Target, a thioredoxin family protein from Neptunomonas japonica: MKSYKALFELGDNFHTYVGRGTPQERQAVAKISALLEVPQTLPQATLDALSEVTERYYLLVAGEMWCPDCQINITALNKMCELQPKIQMAVISKGRAEDEIMESLGLDKILIPVVAILDRSFQVVGRFVEKPVSVSNPEERIQQAYSEGEYLSETLCEVLEQIK

Starting binder, a nanobody (VHH): QVQLQESGGGLVQAGGSLRLSCAASGSIDNAQMLTWYRQAPGKQREWVATMYRSGSTLYASSVEGRFTLSRDNAKNTVYLQMNSLKPEDTAVYYCNLQKGIRDYWGQGTQVTVSS

The site centered on a target strand running from Val125 to Arg127. It also included helical residues (Ser104, Leu105, Glu161, Gln162) and loop residues (Val124, Val133, Ser134, Asn137). The binder's CDR1 and CDR3 met the strand and Gln162, CDR2 met Glu161, and framework Trp47 lay against Val133 and Ser134.

Residues are numbered sequentially along each chain, not by an antibody scheme. All structures and changes in binding were computed, and none was measured. Each variant was compared with the parent sequence, meaning the best design up to that step.

## Step 1: S54E

Ser54, in the binder's CDR2, formed a hydrogen bond with target Glu161. Predicted binding of S54E versus the parent sequence was far weaker. The variant could not be placed reliably on the target, plausibly because a hydrogen-bond donor had become a carboxylate that would repel Glu161.

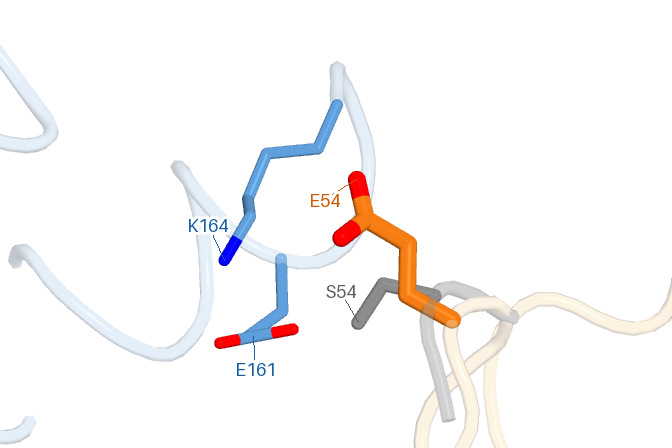
S54E near target Glu161 and Lys164, with the old side chain in gray, the new one in orange and target residues in blue. In every panel, a dashed line is a polar contact in that particular model; some don't hold up in repeat predictions, and the text doesn't count them.

## Step 2: Q98Y

Consider Q98Y, which replaced a CDR3 glutamine hydrogen-bonded to target Gln162. Relative to the parent sequence, predicted affinity was greatly lowered. No dependable binding geometry emerged. The rigid ring may have been too bulky for this position and unable to reproduce the amide's bond.

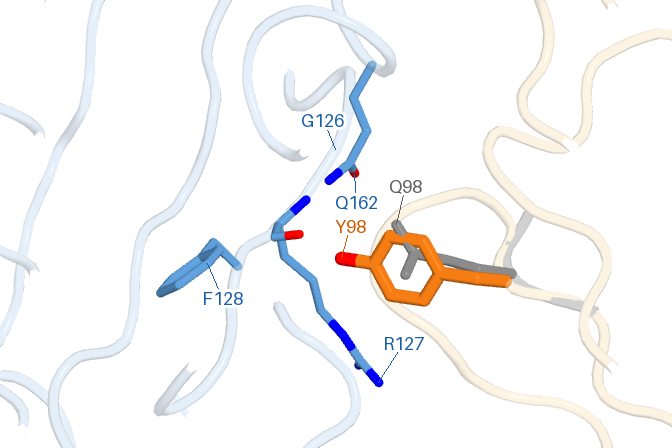
Q98Y superimposed on the parent's pose, with target Gly126, Arg127, Phe128 and Gln162.

## Step 3: Q98E

Q98E exchanged the same amide, the partner of target Gln162, for an acid of similar shape. Modeling suggested that the binder lost affinity for the target. Its placement was again uncertain. Shape alone seemed insufficient, perhaps because glutamate adds a charge and lacks the amide's hydrogen-bond donor.

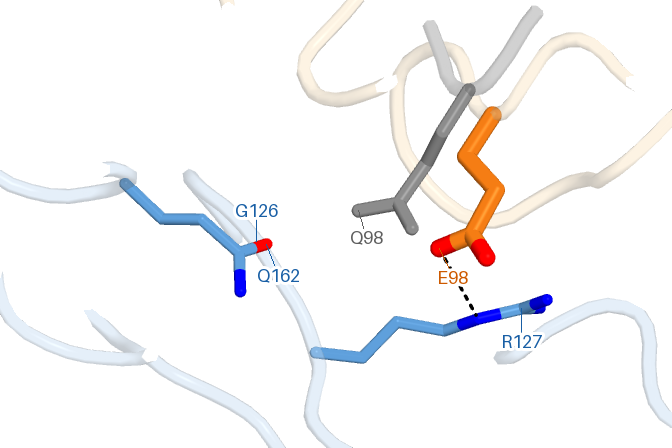
Q98E beside target Gly126, Arg127 and Gln162.

## Step 4: Y52L+R53Q

In CDR2, Tyr52 rested against target Glu161, while Arg53 only grazed target Lys164. Relative to the parent sequence, Y52L+R53Q weakened the predicted association. The model gave no trustworthy arrangement of the complex. Loss of either the aromatic ring or a positive charge near an acidic helix could have been responsible.

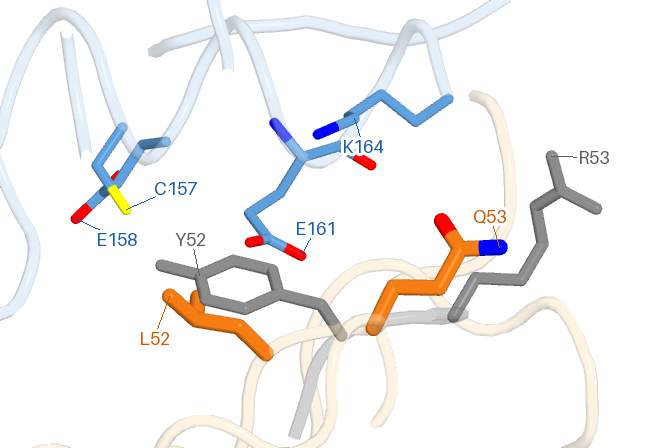
Y52L+R53Q with target Cys157, Glu158, Glu161 and Lys164.

## Step 5: Y52H+D103E

This pair altered Tyr52, which lay on target Glu161, and CDR3 Asp103, which formed a salt bridge with target Arg127. Against the parent sequence, Y52H+D103E was computed to bind more weakly. Both new residues kept those interactions, although binder Gln32 no longer packed against target Val125. The smaller ring may have covered the helix less well, but the effects of the two mutations were not separated.

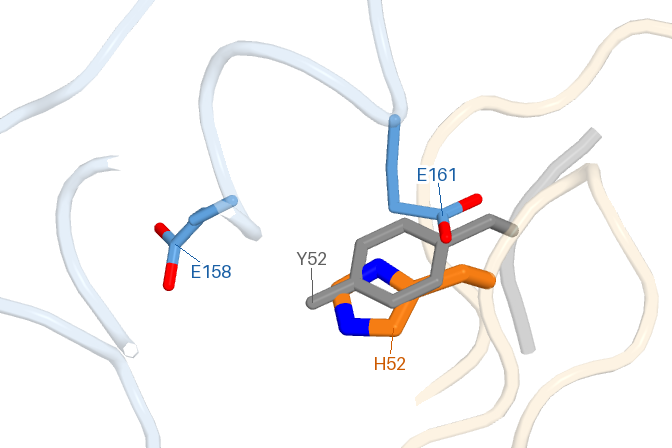
Y52H beside target Glu158 and Glu161.

## Step 6: Q32L+I101Q

Consider Q32L+I101Q. CDR1 Gln32 hydrogen-bonded to the backbone of target Val125 and leaned on that residue and Gln162. CDR3 Ile101 contacted target Ser104, Leu105 and Val124, and its backbone bonded to Arg127. With both mutations, predicted affinity fell far below that of the parent sequence, and no reliable complex was obtained. Leucine cannot make a side-chain hydrogen bond, and glutamine is a poor match for a largely nonpolar patch, so either mutation could have been costly.

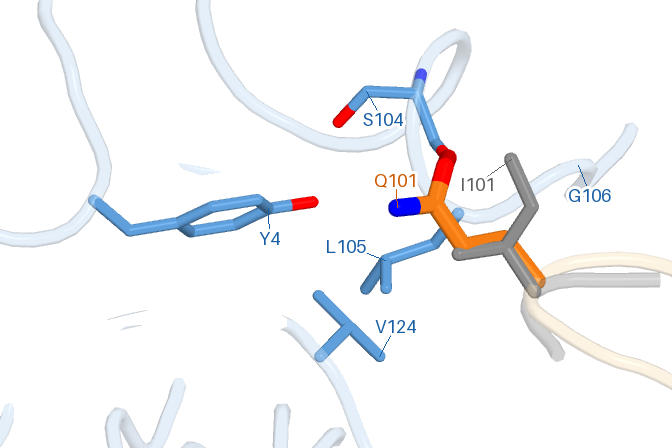
I101Q among target Tyr4, Ser104, Leu105, Gly106 and Val124.

## Step 7: Y52K

Y52K put a flexible cation in place of the ring lying on target Glu161. Modeling suggested that the binder lost affinity. Lys52 nevertheless still touched Glu161 and formed a salt bridge with target Glu154. Binder Thr50 gained contact with target Val133, and the Ser54 backbone bonded to Glu161, while binder Gln32 and Met33 lost their packing against Val125 and Val133, respectively. The new charge pair apparently did not compensate for losing the ring and that packing.

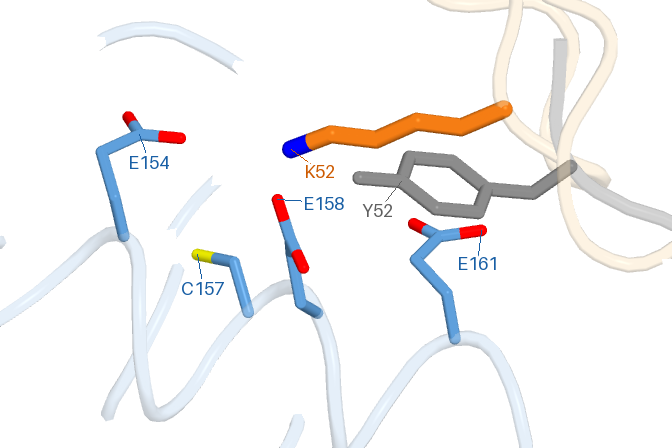
Y52K with target Glu154, Cys157, Glu158 and Glu161.

## Step 8: Q32N

Q32N shortened the CDR1 amide that bonded to the target's Val125 backbone and lay against Val125 and Gln162. Relative to the parent sequence, it strengthened the predicted association. Asn32 kept the hydrogen bond and the Gln162 contact but gave up packing against Val125, and binder Gln98 now touched target Arg127. The shorter side chain may have made the same bond with less flexibility to lose. Q32N was carried forward.

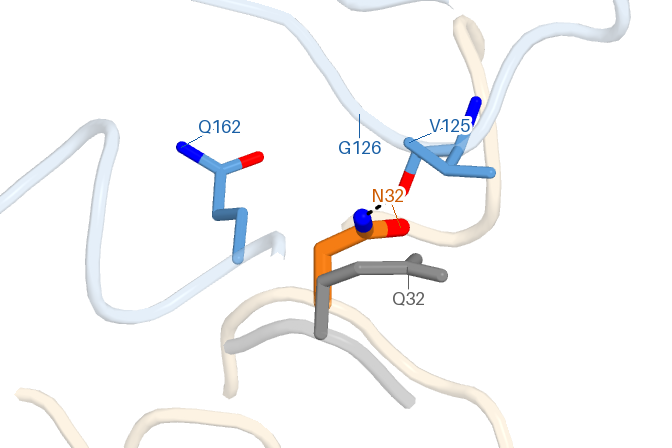
Q32N beside target Val125, Gly126 and Gln162.

## Step 9: N32F

Binder Asn32, bonded to the target's Val125 backbone and touching Gln162, was changed to phenylalanine. Predicted binding of N32F versus the new parent sequence was weaker. The ring spread over target Val124, Val125, Gly126 and Gln162, but the hydrogen bond was gone, as was the packing of binder Asp103 against Arg127. Broader contact seemed a poor substitute for a polar partner to the strand.

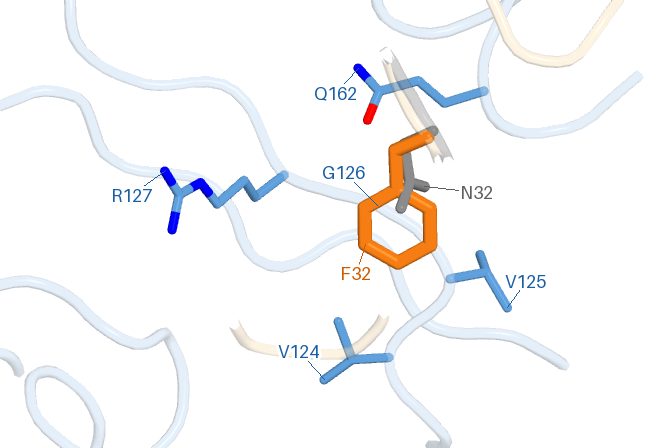
N32F with target Val124, Val125, Gly126, Arg127 and Gln162.

## Step 10: R102Q

Consider R102Q, at a CDR3 arginine that rested on target Gly106. Relative to the parent sequence, predicted affinity was neither appreciably raised nor lowered. Gln102 made no persistent contact with the target, suggesting that the arginine's contact and charge contributed little. The parent sequence was kept.

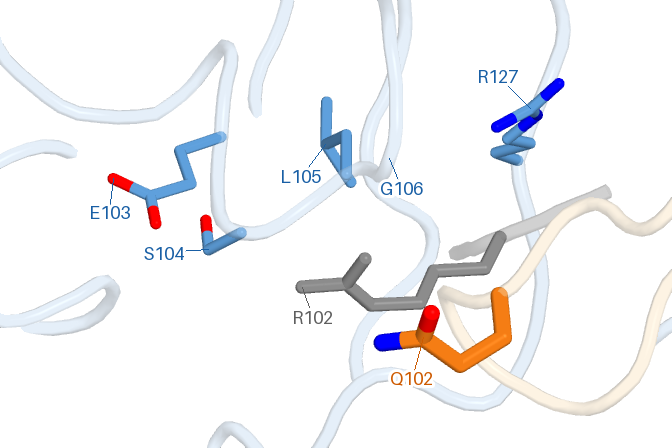
R102Q near target Glu103, Ser104, Leu105, Gly106 and Arg127.

## Step 11: Q98N

Binder Gln98 hydrogen-bonded to target Gln162 and lay against Arg127. Modeling suggested that, upon Q98N, the binder lost affinity. Asn98 scarcely reached either residue, and binder Asp103 lost its packing against Arg127. Together with the tyrosine and glutamate variants, this implied that position 98 needed both an amide and the reach of glutamine.

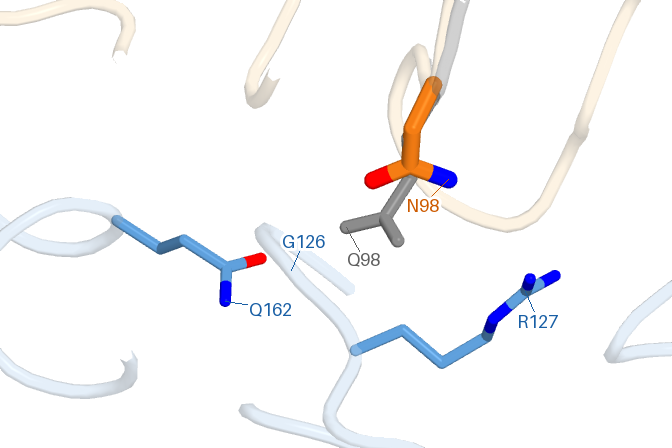
Q98N beside target Gly126, Arg127 and Gln162.

## Step 12: R102W

R102W placed a large aromatic group where binder Arg102 touched target Gly106. Relative to the parent sequence, it left the predicted association essentially unaltered. Trp102 still contacted Gly106. Binder Asn32 gained a hydrogen bond to target Gln162, while binder Gln98 and Asp103 lost packing against Arg127. Position 102 thus appeared tolerant of very different side chains, and the mutation was not adopted.

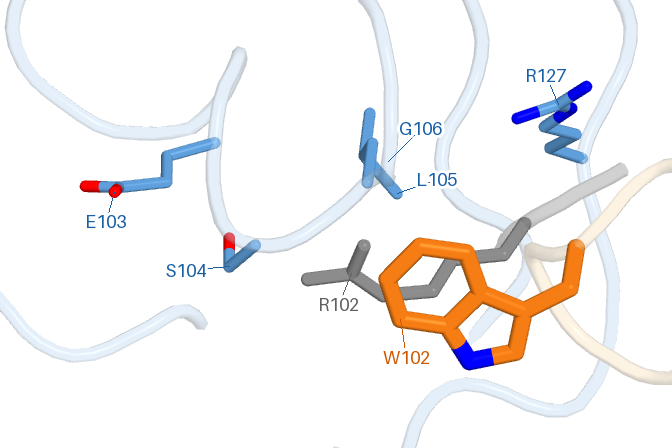
R102W near target Glu103, Ser104, Leu105, Gly106 and Arg127.

## Step 13: I101V

Binder Ile101 contacted target Ser104, Leu105, Val124 and Arg127, and bonded to Arg127 through its backbone. Against the parent sequence, I101V was predicted to bind more strongly. Val101 kept all of these except the Ser104 contact. The smaller nonpolar side chain may have seated CDR3 more comfortably. Binder Asn32 gained a bond to Gln162, and Gln98 and Asp103 lost packing against Arg127, but the same shifts had accompanied the neutral R102W, so contacts alone did not explain the gain. I101V joined Q32N in the parent sequence.

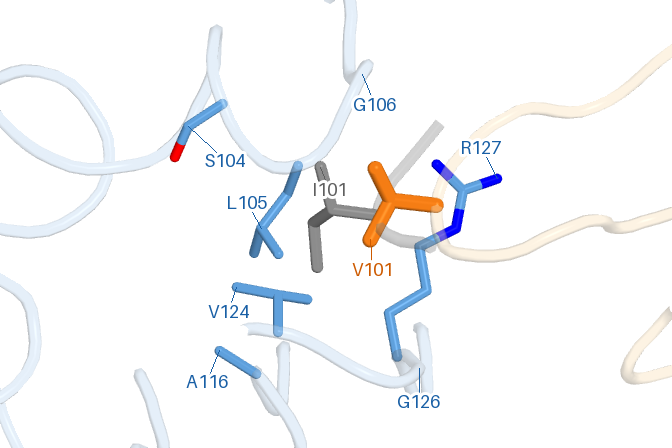
I101V among target Ser104, Leu105, Val124, Gly126 and Arg127.

## Step 14: S54V

Consider S54V, which replaced the CDR2 serine bonded to target Glu161 with a branched nonpolar residue. Relative to the parent sequence, predicted affinity was lowered. Val54 only brushed Glu161, and binder Asn32 lost its bond to target Gln162. The likely cause was that valine offered the carboxylate no side-chain donor.

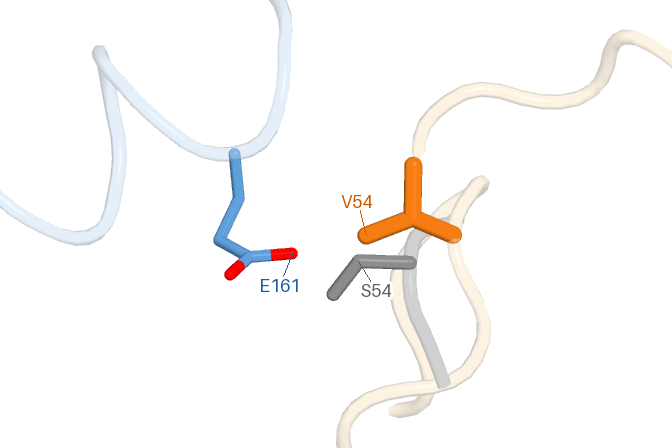
S54V beside target Glu161.

## Step 15: S54G+V101I

Binder Ser54 bonded to target Glu161, and Val101 contacted target Leu105, Val124 and Arg127. Modeling suggested that, upon S54G+V101I, the binder lost affinity. Gly54 had no lasting contact with the target, whereas Ile101 regained Ser104 and kept its backbone bond to Arg127 but no longer packed against it. The loss of the serine hydroxyl may have mattered, although reversing step 13 could alone have accounted for the result.

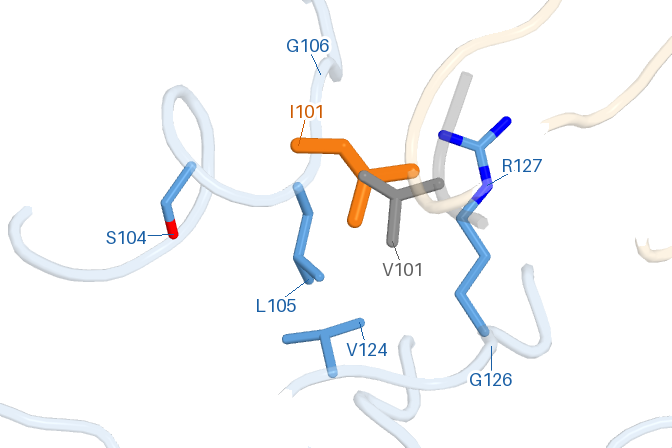
V101I among target Ser104, Leu105, Gly106, Val124, Gly126 and Arg127.

## Step 16: S54D

S54D substituted a short acid for the serine bonded to target Glu161. Relative to the parent sequence, it greatly weakened the predicted association. The variant found no well-defined position on the target. Both acids at position 54 carried large predicted penalties, consistent with repulsion from Glu161 on top of a lost hydrogen bond.

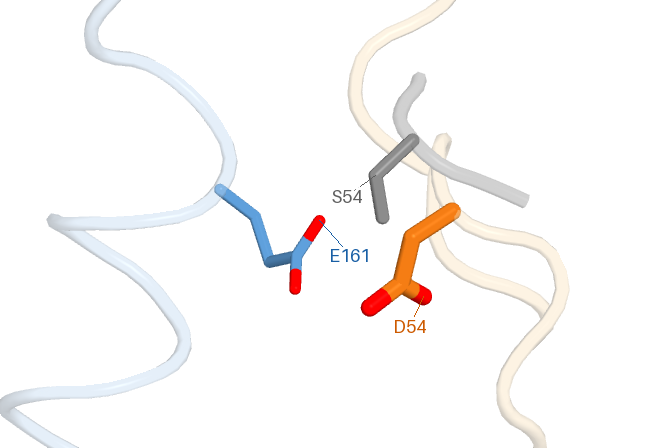
S54D beside target Glu161.

## Step 17: G100R+D103E

In CDR3, Gly100 made only glancing contact with target Val125 and Gly126, and Asp103 formed the salt bridge with target Arg127. Predicted binding of G100R+D103E versus the parent sequence was stronger. Arg100 hydrogen-bonded to the backbone of target Val124, and Glu103 preserved the salt bridge. In the binder's framework, the backbone bond to target Asn137 passed from Trp47 to Arg45, and Gln44 left target Pro138. The added bond from Arg100 was a plausible contributor, but neither mutation was tested alone. Both were carried forward.

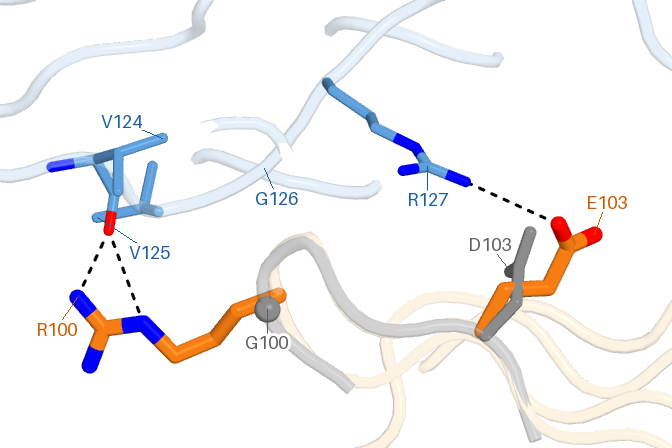
G100R+D103E with target Val124, Val125, Gly126 and Arg127.

## The resulting design

The best design overall was Q32N+G100R+I101V+D103E, which was predicted to bind far better than the starting nanobody and had a confidently modeled interface.

Final sequence: QVQLQESGGGLVQAGGSLRLSCAASGSIDNANMLTWYRQAPGKQREWVATMYRSGSTLYASSVEGRFTLSRDNAKNTVYLQMNSLKPEDTAVYYCNLQKRVREYWGQGTQVTVSS

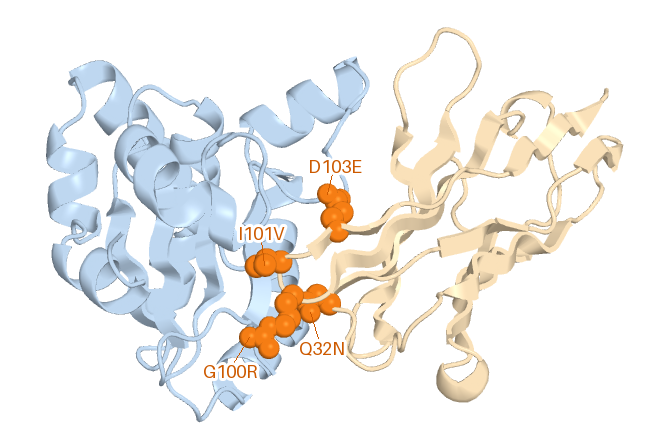
The final complex, with the target in pale blue, the binder in pale orange and side chains that differ from the start as orange spheres.

Along the target strand and at Gln162, the predictions favored polar side chains of the appropriate length. Binder position 32 did best with asparagine, which bonded to the Val125 backbone and Gln162, whereas position 98 needed the longer glutamine to reach Gln162. At position 101, a compact nonpolar valine was preferred against target Leu105, with its backbone bonded to Arg127. Binder Arg100 and Glu103 were favored as a pair, engaging the target's Val124 backbone and Arg127, respectively. Position 102 tolerated both substitutions tried.

At the acidic target helix, the predictions favored keeping binder Tyr52 against Glu158 and Glu161, and a small hydroxyl donor, Ser54, bonded to Glu161. In the final model, binder Ser56 also bonded to Glu161, Arg53 bonded to the Gln162 backbone, Met33 touched Glu158, and Trp47 covered Val133 and Ser134 in the nearby loop, although none of these four was varied alone.

The predictions argued most strongly against an acid at position 54, tyrosine at 98, and the combination of leucine at 32 with glutamine at 101. They also disfavored giving up the amide at 32 for broader packing, or the ring at 52 for a new salt bridge.